Client: Which surface of the target does this minibinder cover?

Consultant: An exposed strand edge and a neighbouring loop on a molybdenum-pterin-binding protein from the Terrabacteria group. The structures and binding effects discussed here are all computed predictions, not measurements.

Client: The target is: MAISGRNKIYGVVTGIEFGDIVSKVVIAYADGEITAVITTDSVQELCLCPGDPVYALVKATDVMIVR

The starting binder is: SQEADVAGFHVEVVPREVPGFPPISVTDTRTGRRVLMALPPDAEPDETVTFSFDIGDRRYRFRALFRRAPDADPRDAEAYSIERATIEDLRANQ

Co-folded model of the target and the binder:
């Protein structure tokens, strides 16, 4: 069992809500959405904008399952 | 004009520093909270478009015409004028 695995989810940024320190980035993929909360500096450093293709990286240990 | 004030929000079509379609910026003028949303690249020049956006725990419906000349570059933020803009508060804490 390894905890080092990562999941890459390809999507497109659809919106960004700016906060002072952190920003909320919404990413559309397939039939769903992912919300990421990252630092506002990171949004600027990555030059994120709606319409941009991105990967969401998720640690395997952070994935939860519900039915 | 590529900017407008609507229902306490400042709305603007914003130029990008890199090539791409300009996003729409919506700022709550009371709090300074700001969101960016995608401008549909395939909207017709005379087409009214509708967005939903969130700021905090409030959801809003934004509707406007993003008018431009039919032969204008849709990637030029200055080519757009915002007309008939409305923003409706849909409901807190849905």
């Amino acid at each position: 069992m390894a905890i080092s695995g990562r999941n890459k989810i390809y999507g497109v940024v659809t919106g960004i809500e700016f906060g002072d320190i952190v920003s909320k980035v919404v990413i559309a993929y397939a039939d769903g959405e992912i919300t990421a909360v990252i630092t506002t500096d990171s949004v600027q450093e990555l030059c994120l904008c709606p319409g941009d293709p991105v990967y969401a990286l998720v640690k395997a240990t952070d994935v939860m399952i519900v039915r | 004009s590529q900017e407008a004030d609507v229902a306490g929000f400042h709305v603007e079509v914003v130029p990008r520093e890199v090539p791409g379609f300009p996003p729409i910026s919506v700022t709550d003028t009371r709090t300074g909270r700001r969101v960016l949303m995608a401008l549909p690249p395939d909207a017709e020049p005379d087409e009214t478009v509708t967005f939903s956006f969130d700021i905090g725990d409030r959801r809003y419906r934004f509707r406007a015409l993003f008018r431009r000349a039919p032969d204008a570059d849709p990637r030029d933020a200055e080519a757009y004028s915002i007309e008939r803009a409305t923003i409706e508060d849909l409901r807190a804490n849905q």

How do they meet?

Consultant: Binder Arg34 and Leu36 pair backbone to backbone with target Phe18 and Ile16, while binder Arg16 and Pro23 rest against the target loop around Cys49.

Client: Binder Arg16 touches target Cys49 and forms a salt bridge with Asp52. With Arg16 to His, is binding tightened or loosened?

Consultant: Loosened, by the look of the prediction. His keeps the Cys49 contact but loses the bridge, probably because it is shorter and mostly uncharged. Arg16 stays.

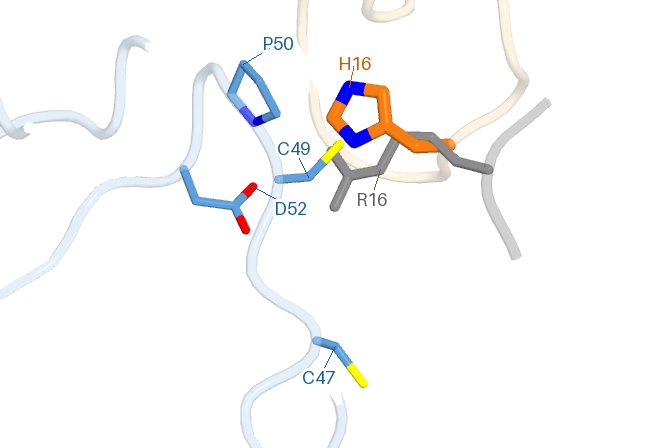
Arg16 to His near target Cys49, Pro50 and Asp52, with the old side chain gray, the new one orange and target residues blue. These views use one predicted model apiece and draw its polar contacts as dashes; the discussion ignores those that don't recur across predictions.

Client: Binder Val18 has no lasting target contact, and Ile55 grazes target Glu17. Could Val18 to Lys with Ile55 to Ala weaken the interaction?

Consultant: Unlikely; it is predicted to strengthen it. Lys18 reaches target Asp52 and the Cys47 backbone, Ala55 still grazes Glu17, and binder Ala38 gains packing and a backbone hydrogen bond with target Thr14. The new charge pair plausibly helps, though neither substitution is tested alone. Both enter the working design.

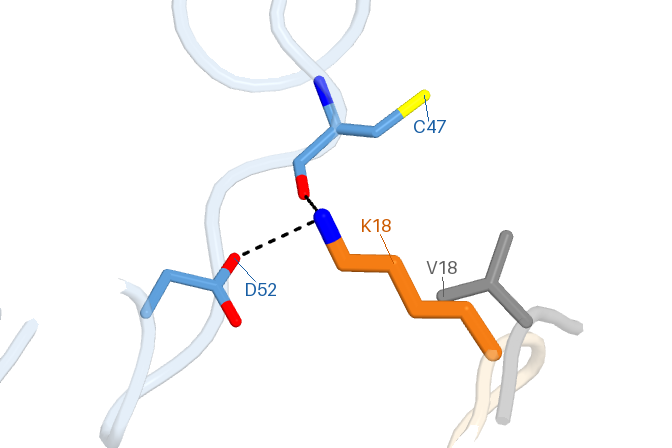
Val18 to Lys beside target Cys47 and Asp52.

Client: Met37, on the binder's pairing strand, brushes target Thr14, Gly15 and Pro50. Does Met37 to Leu represent an improvement?

Consultant: Yes, a predicted improvement, and it is kept. Leu brushes the same residues, so the contacts don't explain the gain.

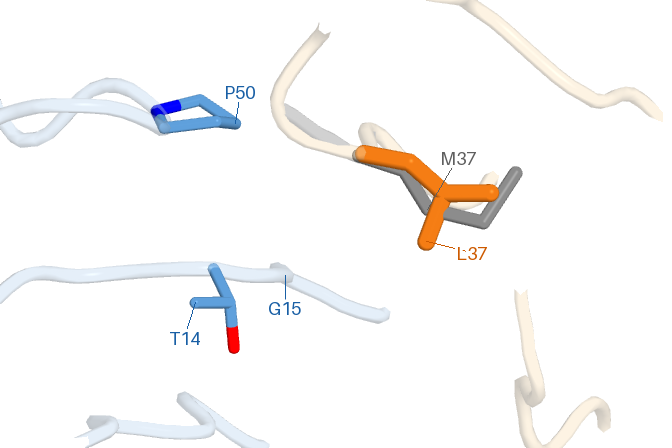
Met37 to Leu beside target Thr14, Gly15 and Pro50.

Client: Binder Leu37 has those light contacts, and loop residue Asp71 has no stable ones. Does Leu37 to Met with Asp71 to Gly impair binding?

Consultant: Yes, modelled binding is impaired, so neither is kept. Contacts look unchanged, though the result agrees with the earlier preference for Leu over Met.

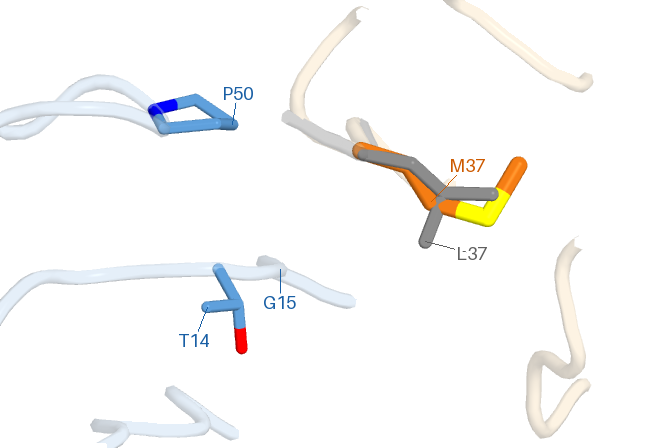
Leu37 to Met beside target Thr14, Gly15 and Pro50.

Client: Ala43 sits in a binder loop, off the interface. Does Ala43 to Leu tighten or loosen binding?

Consultant: Seemingly neither, in the model. Leu also finds no partner, which probably explains it. Ala43 stays.

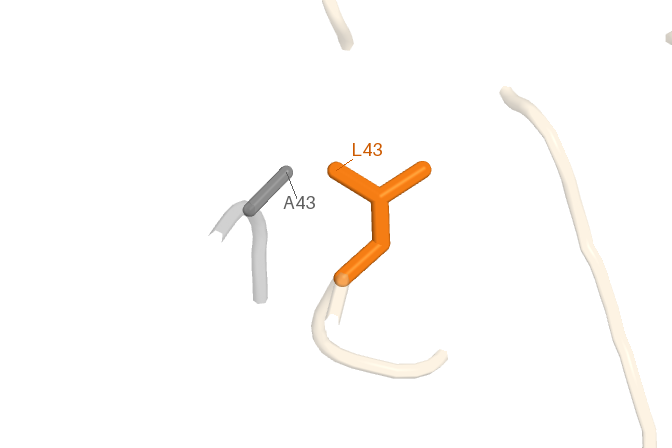
Ala43 to Leu, with no target residue near enough to draw.

Client: The backbone of binder loop residue Gly56 hydrogen-bonds to target Glu17. Could Gly56 to Leu weaken the interaction?

Consultant: Unlikely; it is expected to stay similar. That bond needs no side chain and survives. Binder Arg33 gains a hydrogen bond to the target's Phe18 backbone, without evident benefit. Gly56 stays.

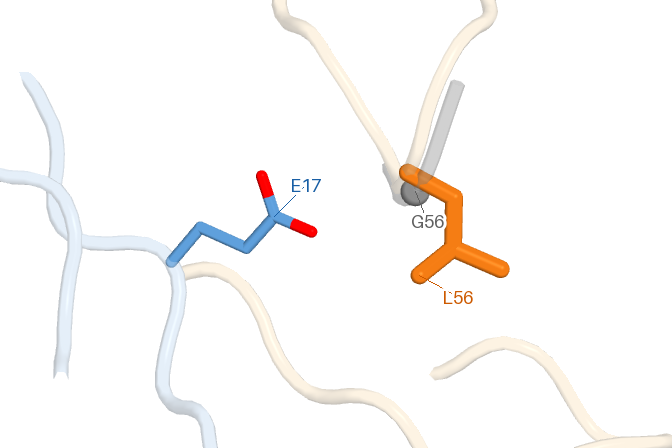
Gly56 to Leu beside target Glu17.

Client: Binder Leu37 only skims the target, while Ala38 bonds to target Thr14 and lies against it and Pro50. Is Leu37 to Trp with Ala38 to Met an improvement?

Consultant: Yes, a computed improvement, and both join the working design. Trp37 settles on target Thr14, Gly15 and Val26; Met38 keeps alanine's contacts and adds target Gly51. Binder Arg33 switches its salt bridge from target Glu17 to Asp20, and Glu17 trades binder Gly56 for Phe53 and the Asp54 backbone. The larger side chains probably bury more surface, though their contributions can't be separated here.

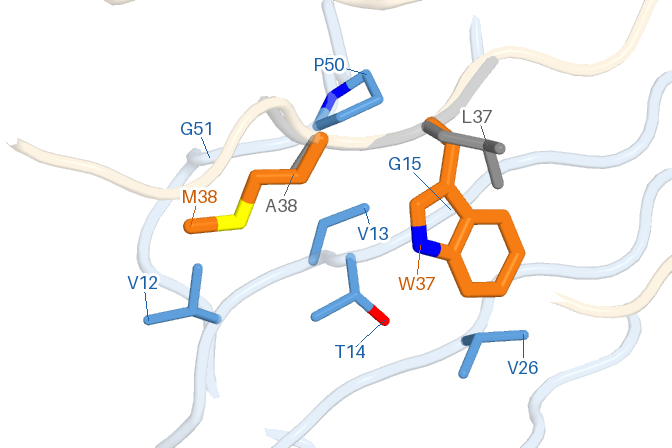
Leu37 to Trp and Ala38 to Met beside target Thr14, Gly15, Val26, Pro50 and Gly51.

Client: Binder Trp37 now covers target Thr14, Gly15 and Val26. Does Trp37 to Asn impair binding?

Consultant: Yes, predicted binding is severely impaired, and no reliable bound arrangement emerges. Small, polar Asn presumably cannot replace a broad ring lying over the space that glycine leaves open. Trp37 stays.

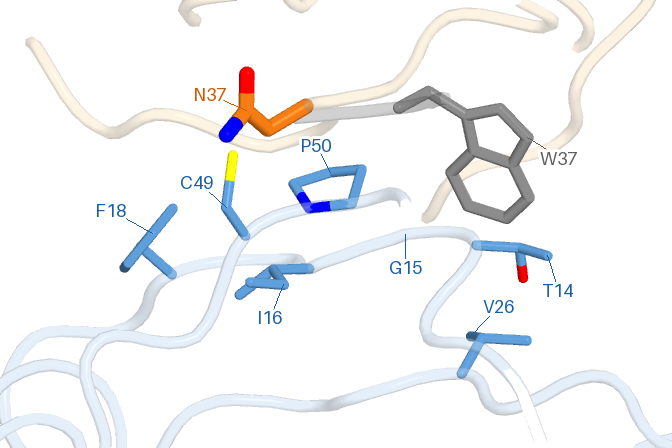
Trp37 to Asn, overlaid on the working design's pose, near target Thr14, Gly15 and Val26.

Client: Binder Leu36 pairs with target Ile16 and nestles against Phe18 and Pro50, next to Trp37's patch. With Leu36 to Ala plus Trp37 to Asn, is binding tightened or loosened?

Consultant: Greatly loosened, by the prediction, and the mutant is dropped. It cannot be placed on the target with confidence. Asn37 alone does that too, so alanine's effect is unknown.

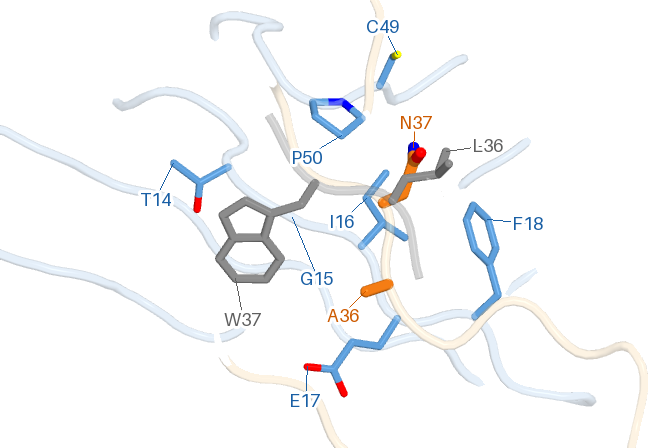
Leu36 to Ala and Trp37 to Asn, overlaid on the working design's pose, near target Gly15, Ile16, Phe18 and Pro50.

Client: Binder Trp37 holds its patch, and Met38 touches target Thr14, Pro50 and Gly51. Could Trp37 to Met with Met38 to His weaken the interaction?

Consultant: Yes, it is predicted to weaken it greatly. Met37 makes only glancing contact, and His38 keeps the backbone bond but loses Pro50. Binder Arg33 lets go of target Asp20, and target Glu17 returns from binder Phe53 and Asp54 to Gly56. Lost nonpolar packing is a likely cause. Neither is kept.

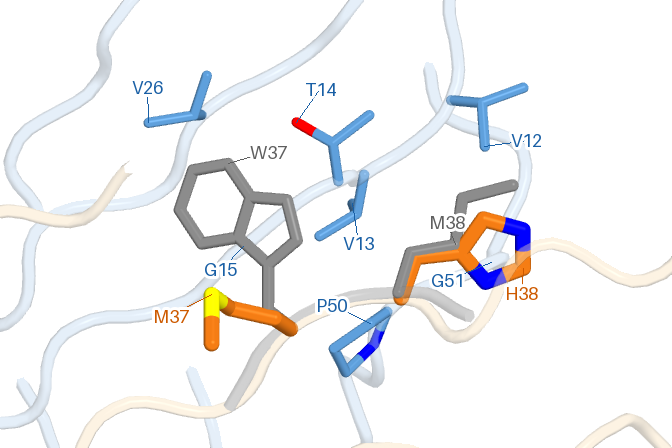
Trp37 to Met and Met38 to His beside target Thr14, Gly15, Val26, Pro50 and Gly51.

Client: Binder Arg34 pairs with target Phe18, and Leu36 leans on Phe18 and Pro50. Does Arg34 to Ile with Leu36 to Trp improve binding?

Consultant: No, a predicted regression, so both are dropped. The backbone bonds persist, Ile34 touches Phe18 and Trp36 adds target Cys49, but binder Arg33 loses its bridge to target Asp20. That loss or an awkward fit may outweigh the added contact.

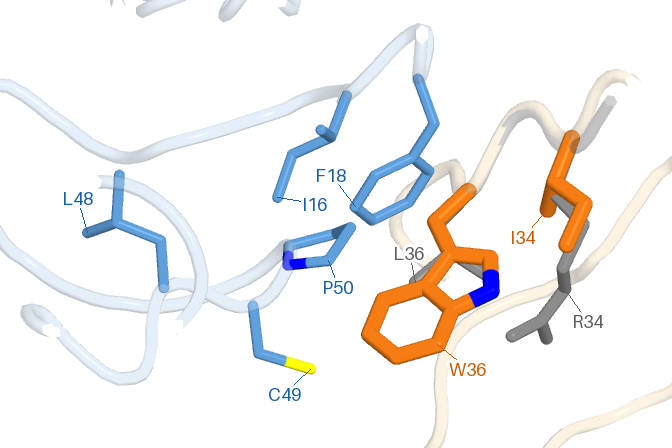
Arg34 to Ile and Leu36 to Trp beside target Ile16, Phe18, Cys49 and Pro50.

Client: Binder Arg16 now engages target Cys49, Asp52 and the Pro50 backbone. Does Arg16 to Lys impair binding?

Consultant: No; predicted binding is left intact. Lys makes the same contacts, which, given the His result, suggests that a long, positive side chain is what matters. Arg16 stays.

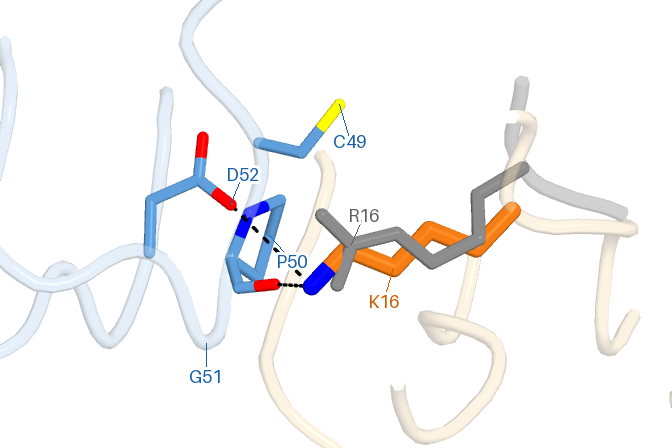
Arg16 to Lys beside target Cys49, Pro50 and Asp52.

Client: Binder Pro23 touches target Cys49 and Pro50, and binder Arg33 bridges to target Asp20. With Pro23 to Ile and Arg33 to Lys, is binding tighter or looser?

Consultant: Seemingly neither, as modelled. Ile23 retains only Pro50, and Lys33 loses the bridge and just brushes target Phe18, so that bridge looks dispensable. The working design is unchanged.

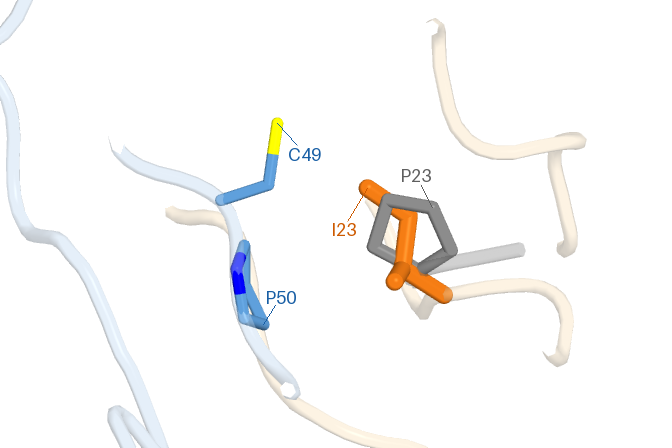
Pro23 to Ile beside target Cys49 and Pro50.

Client: Binder Lys18 holds target Cys47 and Asp52. Binder Asp54 bridges to target Lys24 and bonds through its backbone to the similarly charged Glu17. Could Lys18 to His with Asp54 to Gly weaken the interaction?

Consultant: Unlikely; computed binding stays similar, and neither is adopted. His18 merely grazes Cys47, and Gly54 keeps only the backbone bond. Relief of repulsion from Glu17 may offset the lost bridges, or they may contribute little.

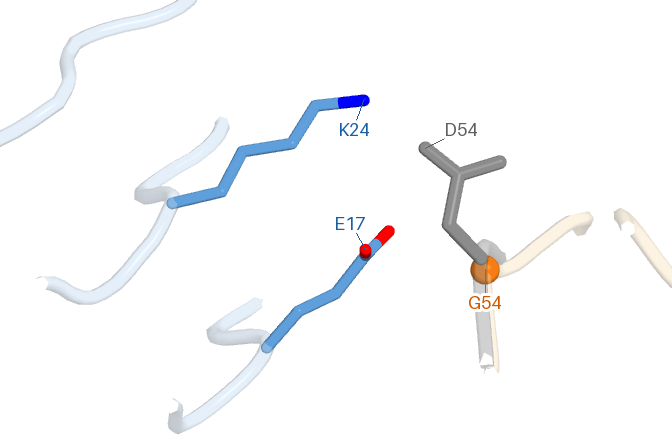
Asp54 to Gly beside target Glu17 and Lys24.

Client: Binder Leu36 rests on target Phe18 and Pro50, and binder Phe53 on target Glu17. Is Leu36 to Gln with Phe53 to Tyr an improvement?

Consultant: No, a regression in the prediction, and neither is kept. Gln36 retains leucine's contacts, but Tyr53 leaves Glu17 and binder Trp37 loses its packing. Either more polar replacement might unsettle the ring's position.

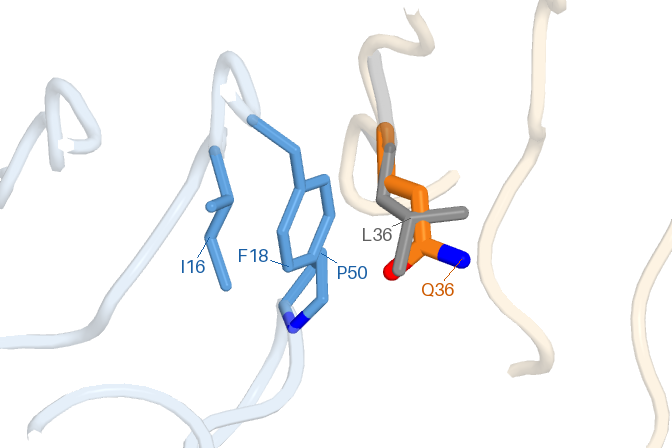
Leu36 to Gln beside target Ile16, Phe18 and Pro50.

Client: Binder Gly56 no longer has a stable target contact. Does Gly56 to Leu impair binding in this setting?

Consultant: No; binding is expected to remain intact, probably because Leu doesn't engage the target either. Gly56 stays.

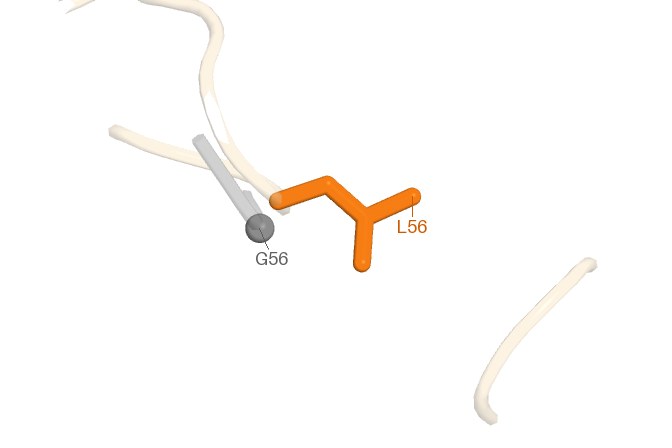
Gly56 to Leu, with no target residue near enough to draw.

Client: Which design comes out best overall?

Consultant: The one carrying Val18 to Lys, Met37 to Trp, Ala38 to Met and Ile55 to Ala. Its interface is confidently modelled, and its predicted binding is far better than at the start.

Its sequence is: SQEADVAGFHVEVVPREKPGFPPISVTDTRTGRRVLWMLPPDAEPDETVTFSFDAGDRRYRFRALFRRAPDADPRDAEAYSIERATIEDLRANQ

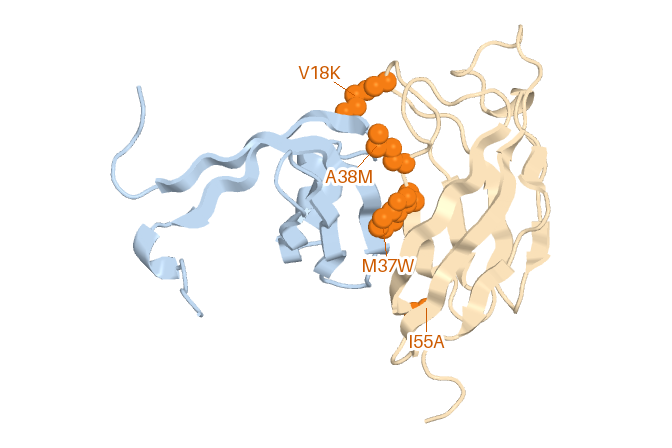
The final complex, with the target pale blue, the binder pale orange and side chains that differ from the start as orange spheres.

Client: So what does this target want from a binder?

Consultant: The predictions favor backbone pairing from binder positions 34, 36 and 38 to target Phe18, Ile16 and Thr14, reinforced by nonpolar packing. Above all, they favor Trp37 over target Gly15 and Val26, accompanied by binder Leu36, Met38 and Phe53. They also favor Arg or Lys at binder position 16, facing target Asp52, with less certain help from binder Lys18.

They disfavor His at 16 and especially Asn at 37. Paired substitutions also caution against Met37 with His38, Ile34 with Trp36, and Gln36 with Tyr53. Adding Leu at binder loop positions 43 or 56 brings no predicted gain.